# Antibody Fv variants against a bacterial GYD domain protein

The binder, an antibody Fv, covers a largely helical surface of a bacterial GYD domain protein. Methionine, valine and alanine form a hydrophobic patch there, bordered by charged side chains and short, glycine-containing loops. All structures and binding effects described here are predicted by computation, and none has been measured at the bench.

Target sequence: MSKYLFKSRLAPEGLKGLLSEGATARREAVERMVEGLGGRVESMYWAFGDDDVYVTAELPGNTSAAAMGMVVSSVGGVRTSTVVLLSADEIDEAARQKVQYRAPGA

Starting Fv: VH: QVQLVQSGAEVKKPGASVKVSCKGSGYTFTYFAMHWVRQAPGQRLEWIGEIIPNIDKIRYNQKFKGRVTLTVDISASTAYMELSSLRSEDTAVYYCARNGLMVFGVAIWGQGTLVTVSS VL: DVVMTQSPLSLPVTPGEPASISCRSSQSFSDGLEGLFINWYLQKPGQSPQLLIYGASNRASGVPDRFSGSGSGTDFTLKISRVEAEDVGVYYCMQALHSPPTFGQGTKVEIK

This is the structural model for those sequences.
Amino acid sequence: MSKYLFKSRLAPEGLKGLLSEGATARREAVERMVEGLGGRVESMYWAFGDDDVYVTAELPGNTSAAAMGMVVSSVGGVRTSTVVLLSADEIDEAARQKVQYRAPGA
Amino acid sequence: QVQLVQSGAEVKKPGASVKVSCKGSGYTFTYFAMHWVRQAPGQRLEWIGEIIPNIDKIRYNQKFKGRVTLTVDISASTAYMELSSLRSEDTAVYYCARNGLMVFGVAIWGQGTLVTVSS
Amino acid sequence: DVVMTQSPLSLPVTPGEPASISCRSSQSFSDGLEGLFINWYLQKPGQSPQLLIYGASNRASGVPDRFSGSGSGTDFTLKISRVEAEDVGVYYCMQALHSPPTFGQGTKVEIK
Repeated sequence: MSKYLFKSRLAPEGLKGLLSEGATARREAVERMVEGLGGRVESMYWAFGDDDVYVTAELPGNTSAAAMGMVVSSVGGVRTSTVVLLSADEIDEAARQKVQYRAPGA
Repeated sequence: QVQLVQSGAEVKKPGASVKVSCKGSGYTFTYFAMHWVRQAPGQRLEWIGEIIPNIDKIRYNQKFKGRVTLTVDISASTAYMELSSLRSEDTAVYYCARNGLMVFGVAIWGQGTLVTVSS
Repeated sequence: DVVMTQSPLSLPVTPGEPASISCRSSQSFSDGLEGLFINWYLQKPGQSPQLLIYGASNRASGVPDRFSGSGSGTDFTLKISRVEAEDVGVYYCMQALHSPPTFGQGTKVEIK
């Protein structure tokens, strides 16, 4: 399982839907989408910043995360970007990687 | 190609249990939820539950909670549904079914397993 | 539970003519994401159900373009522009948003 952050911006149409249906119903829909892709929602929050909605989820891998982003973006009134999140252990693993560089003329 | 292949038909007495298997092939088993759905003779399709292979999360239709257990064996790419305390009204064809990549709900179905409960 | 009500329940058709099946839910699927959770299936005689339409209006792979879906809110429709002999069977709508997911009663399409 990998962890992803989905950042979404709501157009006026999307905000109108939220006001009429409520945030709980919106969360239920996101949970069903993530579950169908073999994952689980970790957190979901609305914010007053550059983006309006922040979802963290565990998903099996990049294809699942791409599918989630494409589905949400295909629904009018929502723009979404996806961020891959790495654990501290994964960062430590990356730090142990050896990248060799040979300068020109060496 | 994606396939879901289920275990064979079963005949059971009231009060017994049944365990139906569903082997997935042609895809990575942990990438999709697995659903179970049944169809009694002449009745509509009825959702039983959903299991997410790599996560400790199972959803049950409340109608069956307490009598149904969903499990998976990831190394065998196989899902199981066990239904206990069988009654005559549990006679049905039981299907496993998987989500699609862009399909929420069920997209790909097993061939079905007839479970007959008779005294 | 969300009740999905199909109409008609029996639909005898003449080959080459159009057919239309209605599905109405007891709860709305609004808020901009609702179309994603409505699917249509065909169960041919003696077979497992097969996906026809997902997300209210998208044809599944290999499904002929004579099949189309539409709808929003509580009302959804499956249309067959020209019914063929191979289209006989029982058609089901399904909602996958509200727990438990639920199916319509089915619409039996047959050649008259």

Binder residues carry the prefix HC (heavy chain) or LC (light chain), and residues without a prefix belong to the target. Numbering is sequential along each chain. Each trial is compared with the reference, the best design up to that point, beginning with the starting Fv.

## Trial 1. HC F104L

HC F104L leaves predicted affinity about the same. The CDR-H3 phenylalanine lies against M33 and V71 in the hydrophobic patch, whereas leucine reaches only M33. The smaller nonpolar side chain appears adequate but offers no advantage, so the reference keeps phenylalanine.

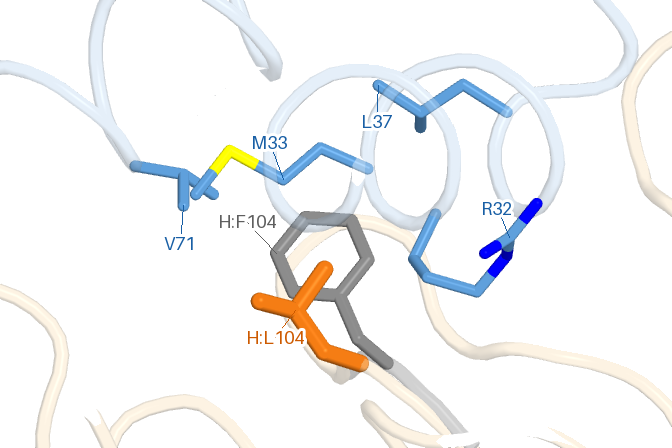
HC F104L near R32, M33, L37 and V71, with the old side chain in gray, the new one in orange and target residues in blue. These views use one predicted model apiece and draw its polar contacts as dashes; the text follows the consensus of the predictions, so the two can differ.

## Trial 2. LC F37I

With LC F37I, the Fv is expected to be a weaker binder. The CDR-L1 phenylalanine covers A29, R32 and M33 along a target helix. The variant cannot be placed reliably on the target, so its contacts are unknown, but a short, branched isoleucine may be unable to span that surface. The swap is dropped.

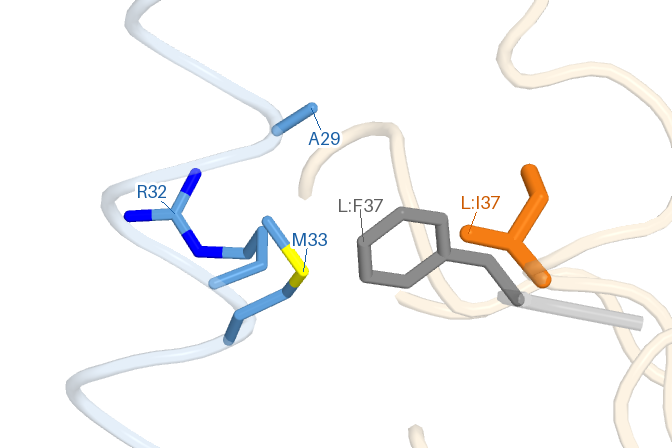
LC F37I laid onto the reference pose, beside A29, R32 and M33.

## Trial 3. LC G32L

LC G32L raises predicted affinity. Glycine at this CDR-L1 position only grazes V75, while leucine rests against G14, V75 and V78. Nearby, LC L36 gains contact with M33, although LC E34 approaches the similarly charged E21. Fuller coverage of the hydrophobic patch probably outweighs that repulsion. This variant becomes the reference.

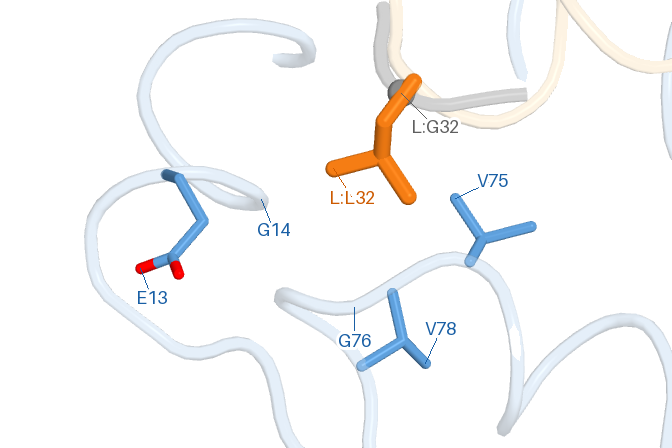
LC G32L with G14, V75, G76 and V78.

## Trial 4. LC D31Y

On making LC D31Y, predicted affinity falls sharply. In the reference, this CDR-L1 aspartate sits against E21 and R26 and forms a salt bridge with the arginine. No dependable binding geometry emerges for the variant. Tyrosine removes the charge and adds a large ring, for which there may be too little room. Aspartate stays.

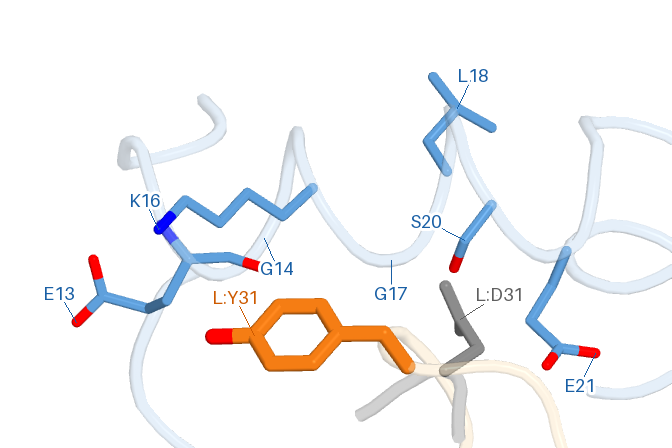
LC D31Y superimposed on the reference pose, near G17, L18, S20 and E21.

## Trial 5. LC S30R

LC S30R is expected to give a weaker binder. Like serine, the CDR-L1 arginine touches E21, but the opposite charges form no salt bridge. LC L33 gains M33, while LC L32 loses G14, LC L36 loses M33 and LC L97 loses E28. The swap seems to disturb the surrounding packing and is not kept.

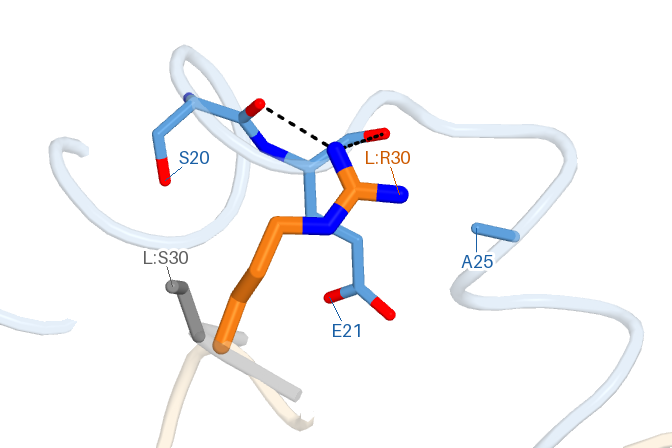
LC S30R beside S20, E21 and A25.

## Trial 6. HC N99W + LC S30D + LC D31N

Together, HC N99W + LC S30D + LC D31N lower predicted affinity. The CDR-H3 tryptophan keeps the G36 contact and extends to R32 and M33. In CDR-L1, LC D30 loses steady contact with E21, perhaps through charge repulsion, and LC N31 retains E21 but gives up R26 and its salt bridge.

Among other shifts, HC E50 pairs with R32, and the backbone hydrogen bond between HC A33 and G36 disappears. The decline cannot be assigned to a single swap, and none is carried forward.

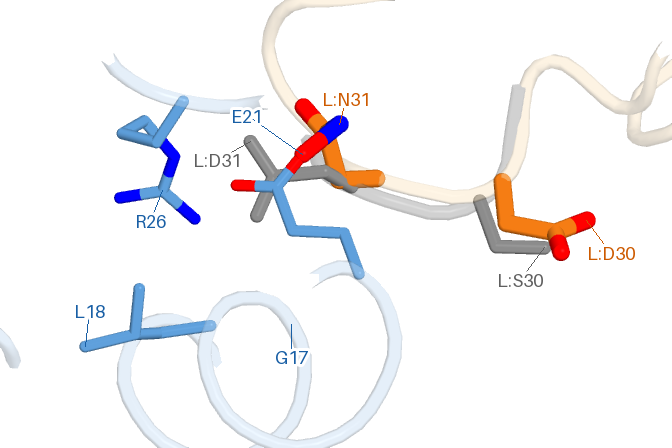
LC S30D + LC D31N with G17, L18, E21 and R26.

## Trial 7. LC F37Y

With LC F37Y, predicted affinity falls. Tyrosine preserves the ring's contacts with A29, R32 and M33 and adds hydrogen bonds to the backbone of A29 and M33. HC L101 gains T63, but LC L36 loses M33. Burying a hydroxyl against a helix may cost more than those bonds return. The reference retains phenylalanine.

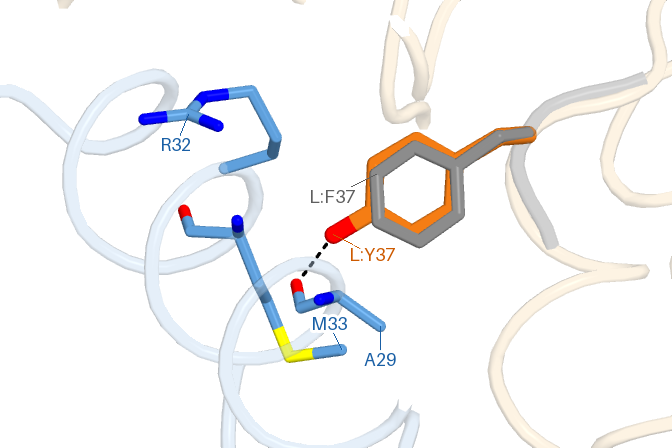
LC F37Y next to A29, R32 and M33.

## Trial 8. LC S99D

LC S99D makes no appreciable difference to predicted affinity. The CDR-L3 serine only brushes E28, and aspartate finds no lasting partner, so little seems to be lost. Elsewhere, HC L101 gains contact with T63 without evident benefit. The reference is unchanged.

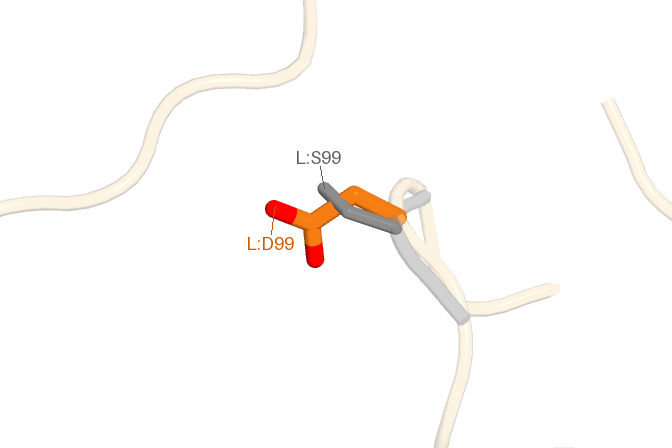
LC S99D, with no target residue near enough to be drawn.

## Trial 9. LC L33E

The LC L33E variant is expected to be a weaker binder. Leucine in CDR-L1 nestles among R26, A29 and V75. Glutamate keeps A29 and forms a salt bridge with R26, but LC D31 loses its own bridge to that arginine. The new carboxylate also lies near E21 and no longer touches V75. The swap apparently sacrifices hydrophobic packing merely to exchange ion pairs, and it is set aside.

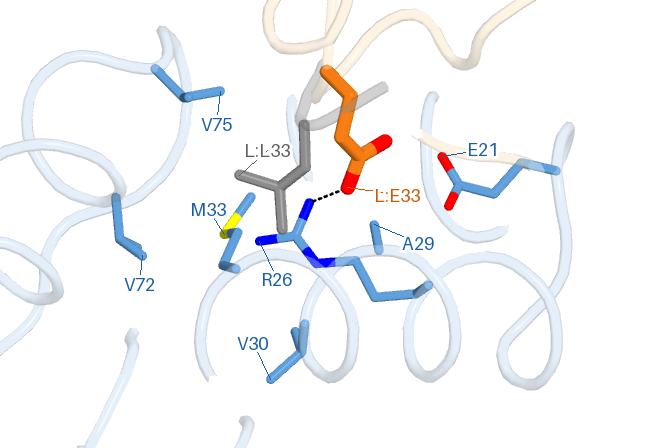
LC L33E among E21, R26, A29, M33 and V75.

## Trial 10. LC S99V

LC S99V is expected to yield a stronger binder. Where serine skimmed E28, valine leans on R32. The backbones of LC A96 and LC L97 now hydrogen-bond to that arginine, and HC E50 forms a salt bridge with it. R32 is also no longer close to the positive HC K57, although HC I55 loses G39. A better-accommodated R32 is the likely source of the gain. The swap joins LC G32L in the reference.

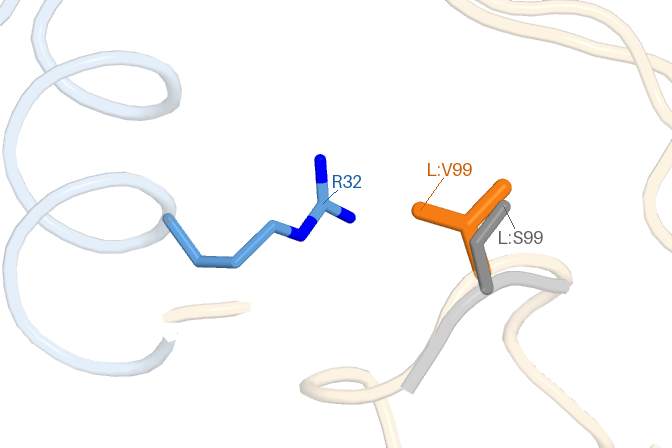
LC S99V beside R32.

## Trial 11. LC D31E

LC D31E causes a large fall in predicted affinity. In the current reference, aspartate hydrogen-bonds to the L18 backbone, contacts E21 and forms a salt bridge with R26. The variant's position on the target is uncertain. Because glutamate keeps the charge and adds only a methylene, the result suggests a tight limit on side-chain length. The swap is discarded.

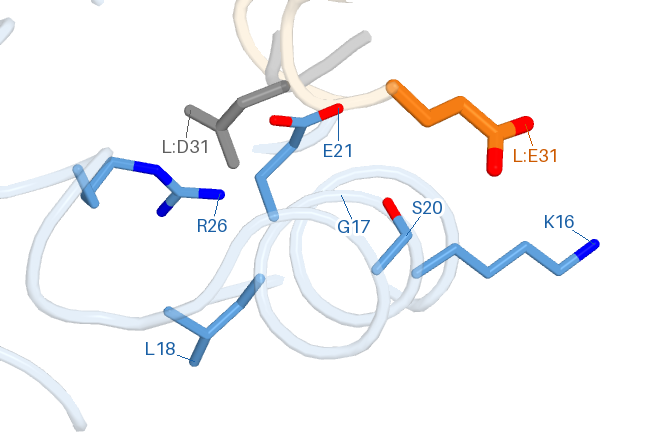
LC D31E laid onto the reference pose, near L18, S20, E21 and R26.

## Trial 12. HC I52V + LC D31G + LC P101N

With HC I52V + LC D31G + LC P101N, predicted affinity rises. The CDR-H2 valine keeps isoleucine's contacts with E35 and G38, and the CDR-L3 asparagine, like proline, scarcely reaches R32. Glycine gives up the bonds to L18 and R26 and only grazes E21.

Around them, the LC L32 backbone gains a hydrogen bond to E21, LC L33 reaches M33 and HC R59 settles against R32, while LC L32 loses G14 and LC V99 loses R32. Glycine may let CDR-L1 reseat itself, but no swap is tested alone. All three enter the reference, showing that the aspartate's salt bridge is dispensable in this combination.

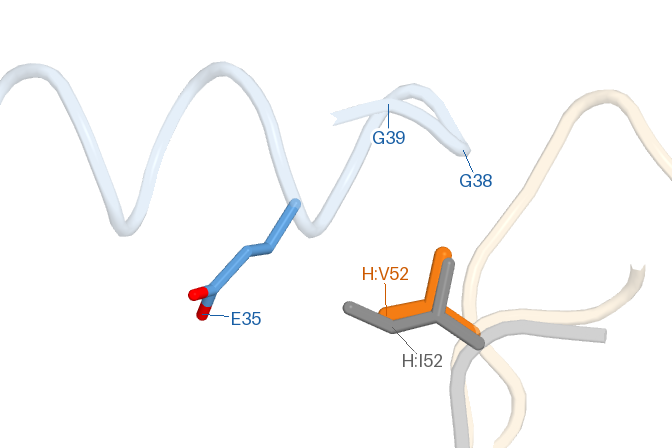
HC I52V with E35, G38 and G39.

## Trial 13. LC E34R + LC H98N + LC N101Q

The combination LC E34R + LC H98N + LC N101Q is expected to be a much weaker binder. In CDR-L1, arginine touches E21 and removes a like-charge pairing. In CDR-L3, the faint contacts of LC H98 with E28 and LC N101 with R32 vanish.

Also lost are the HC E50 salt bridge with R32, the LC L32 backbone bond to E21 and the LC L33 contact with M33. These indirect losses may explain the result, though the responsible swap is unclear. The reference stands.

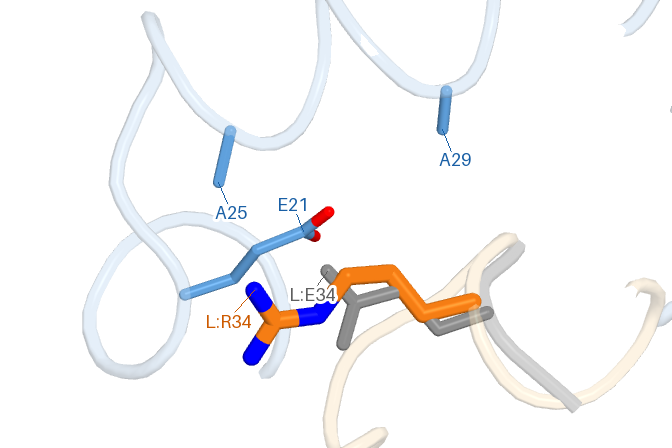
LC E34R near E21, A25 and A29.

## Trial 14. HC N99L

HC N99L lowers predicted affinity. Both asparagine and leucine at this CDR-H3 position rest against G36, so the contacts do not explain the difference. Asparagine is retained.

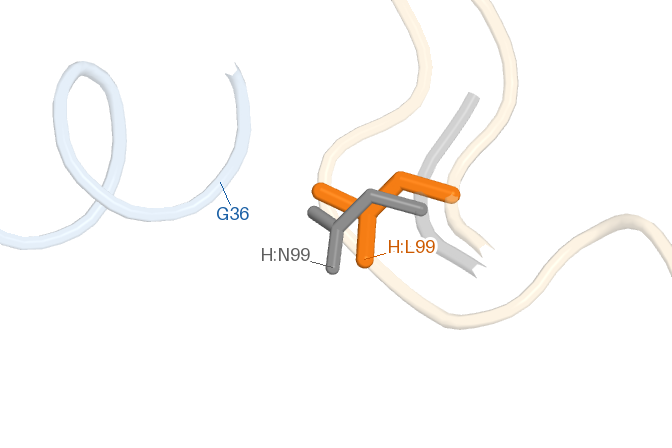
HC N99L beside G36.

## Trial 15. HC F104Y

After HC F104Y, predicted affinity is essentially level. Tyrosine covers M33, L37 and V71, as phenylalanine does in the current reference, and LC L33 gains V72. As with the earlier leucine, the site appears to accept a different bulky, largely nonpolar side chain. The swap is not adopted.

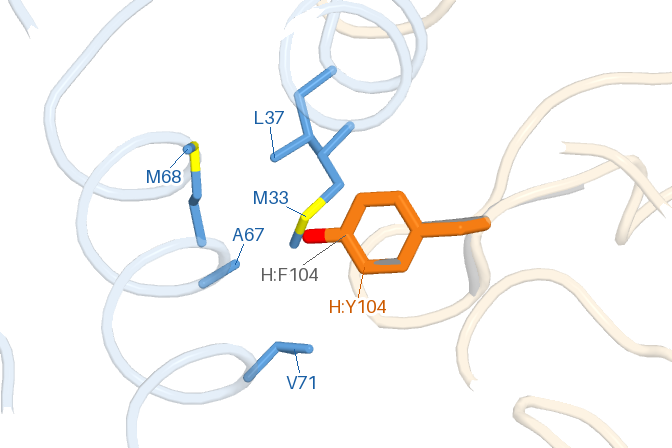
HC F104Y among M33, L37, A67, M68 and V71.

## Trial 16. HC Y31K + HC N54D + HC R59V

With HC Y31K + HC N54D + HC R59V, predicted affinity falls steeply. In the reference, HC Y31 of CDR-H1 lies on P60. In CDR-H2, HC N54 brushes M1, and HC R59 lies against R32 while forming a salt bridge with E35. The variant has no reliable modelled pose. Removing the ring or the salt bridge could each matter, but their effects are not separated here. None of the swaps is kept.

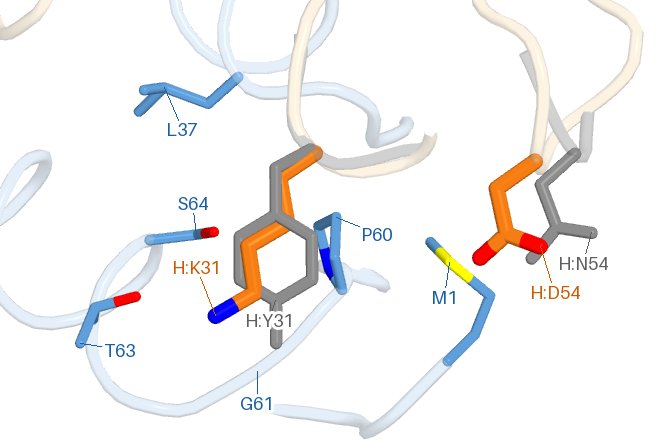
HC Y31K + HC N54D superimposed on the reference pose, near M1, P60, G61 and T63.

## Trial 17. HC R59Q

HC R59Q alone is expected to make a far weaker binder. Arginine pairs with E35 despite lying close to the positive R32, and neutral glutamine cannot supply that salt bridge. The variant's placement is too uncertain to assign contacts. An important role for this ion pair would fit both this result and the preceding one, which includes valine here. Arginine stays.

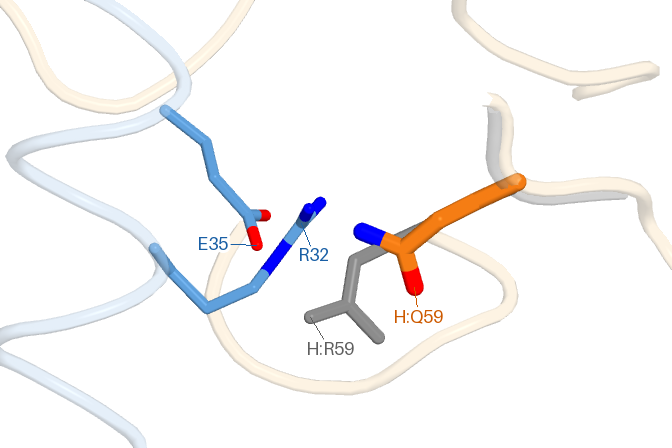
HC R59Q laid onto the reference pose, with R32 and E35.

## The final design

The best design overall is the reference from trial 12, carrying HC I52V + LC D31G + LC G32L + LC S99V + LC P101N. It is expected to be a much stronger binder than the starting Fv, and its interface is modelled with confidence.

Final Fv: VH: QVQLVQSGAEVKKPGASVKVSCKGSGYTFTYFAMHWVRQAPGQRLEWIGEIVPNIDKIRYNQKFKGRVTLTVDISASTAYMELSSLRSEDTAVYYCARNGLMVFGVAIWGQGTLVTVSS VL: DVVMTQSPLSLPVTPGEPASISCRSSQSFSGLLEGLFINWYLQKPGQSPQLLIYGASNRASGVPDRFSGSGSGTDFTLKISRVEAEDVGVYYCMQALHVPNTFGQGTKVEIK

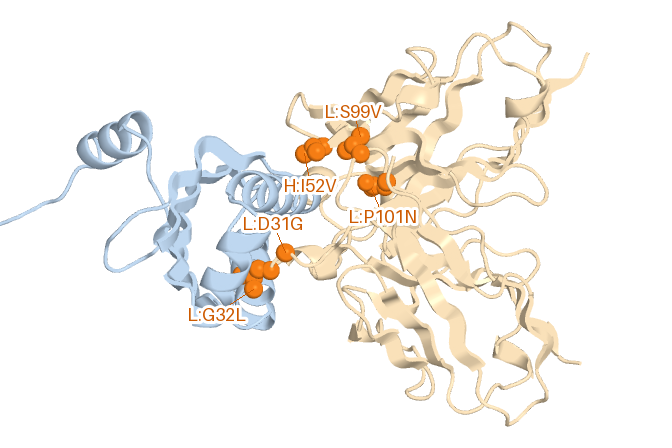
The whole final complex, with the target in pale blue, the binder in pale orange and side chains that differ from the start as orange spheres.

## What the target wants from a binder

The predictions favor nonpolar coverage of the patch formed by A29, M33, A67, V71, V75 and V78. LC L32, LC L33, LC L36 and LC F37 supply it from CDR-L1, with leucine preferred over glycine at LC 32 and phenylalanine over isoleucine or tyrosine at LC 37. CDR-H3 adds HC L101 and HC M102, both untested, and HC F104, where leucine and tyrosine serve about equally well.

At the charged border, they favor arginine at HC 59, which joins HC K57 in pairing with E35. R32 is held by HC E50 and the CDR-L3 backbone, an arrangement that appears with valine at LC 99 and persists after that valine loses direct contact. Against G36, asparagine is preferred to leucine at HC 99.

The predictions argue against enlarging LC 31 to glutamate or tyrosine, placing arginine at LC 30, putting an acid at LC 33 or removing the arginine at HC 59. They favor a snug nonpolar fit and an intact network around R32 and E35 over new polar bonds that displace existing packing.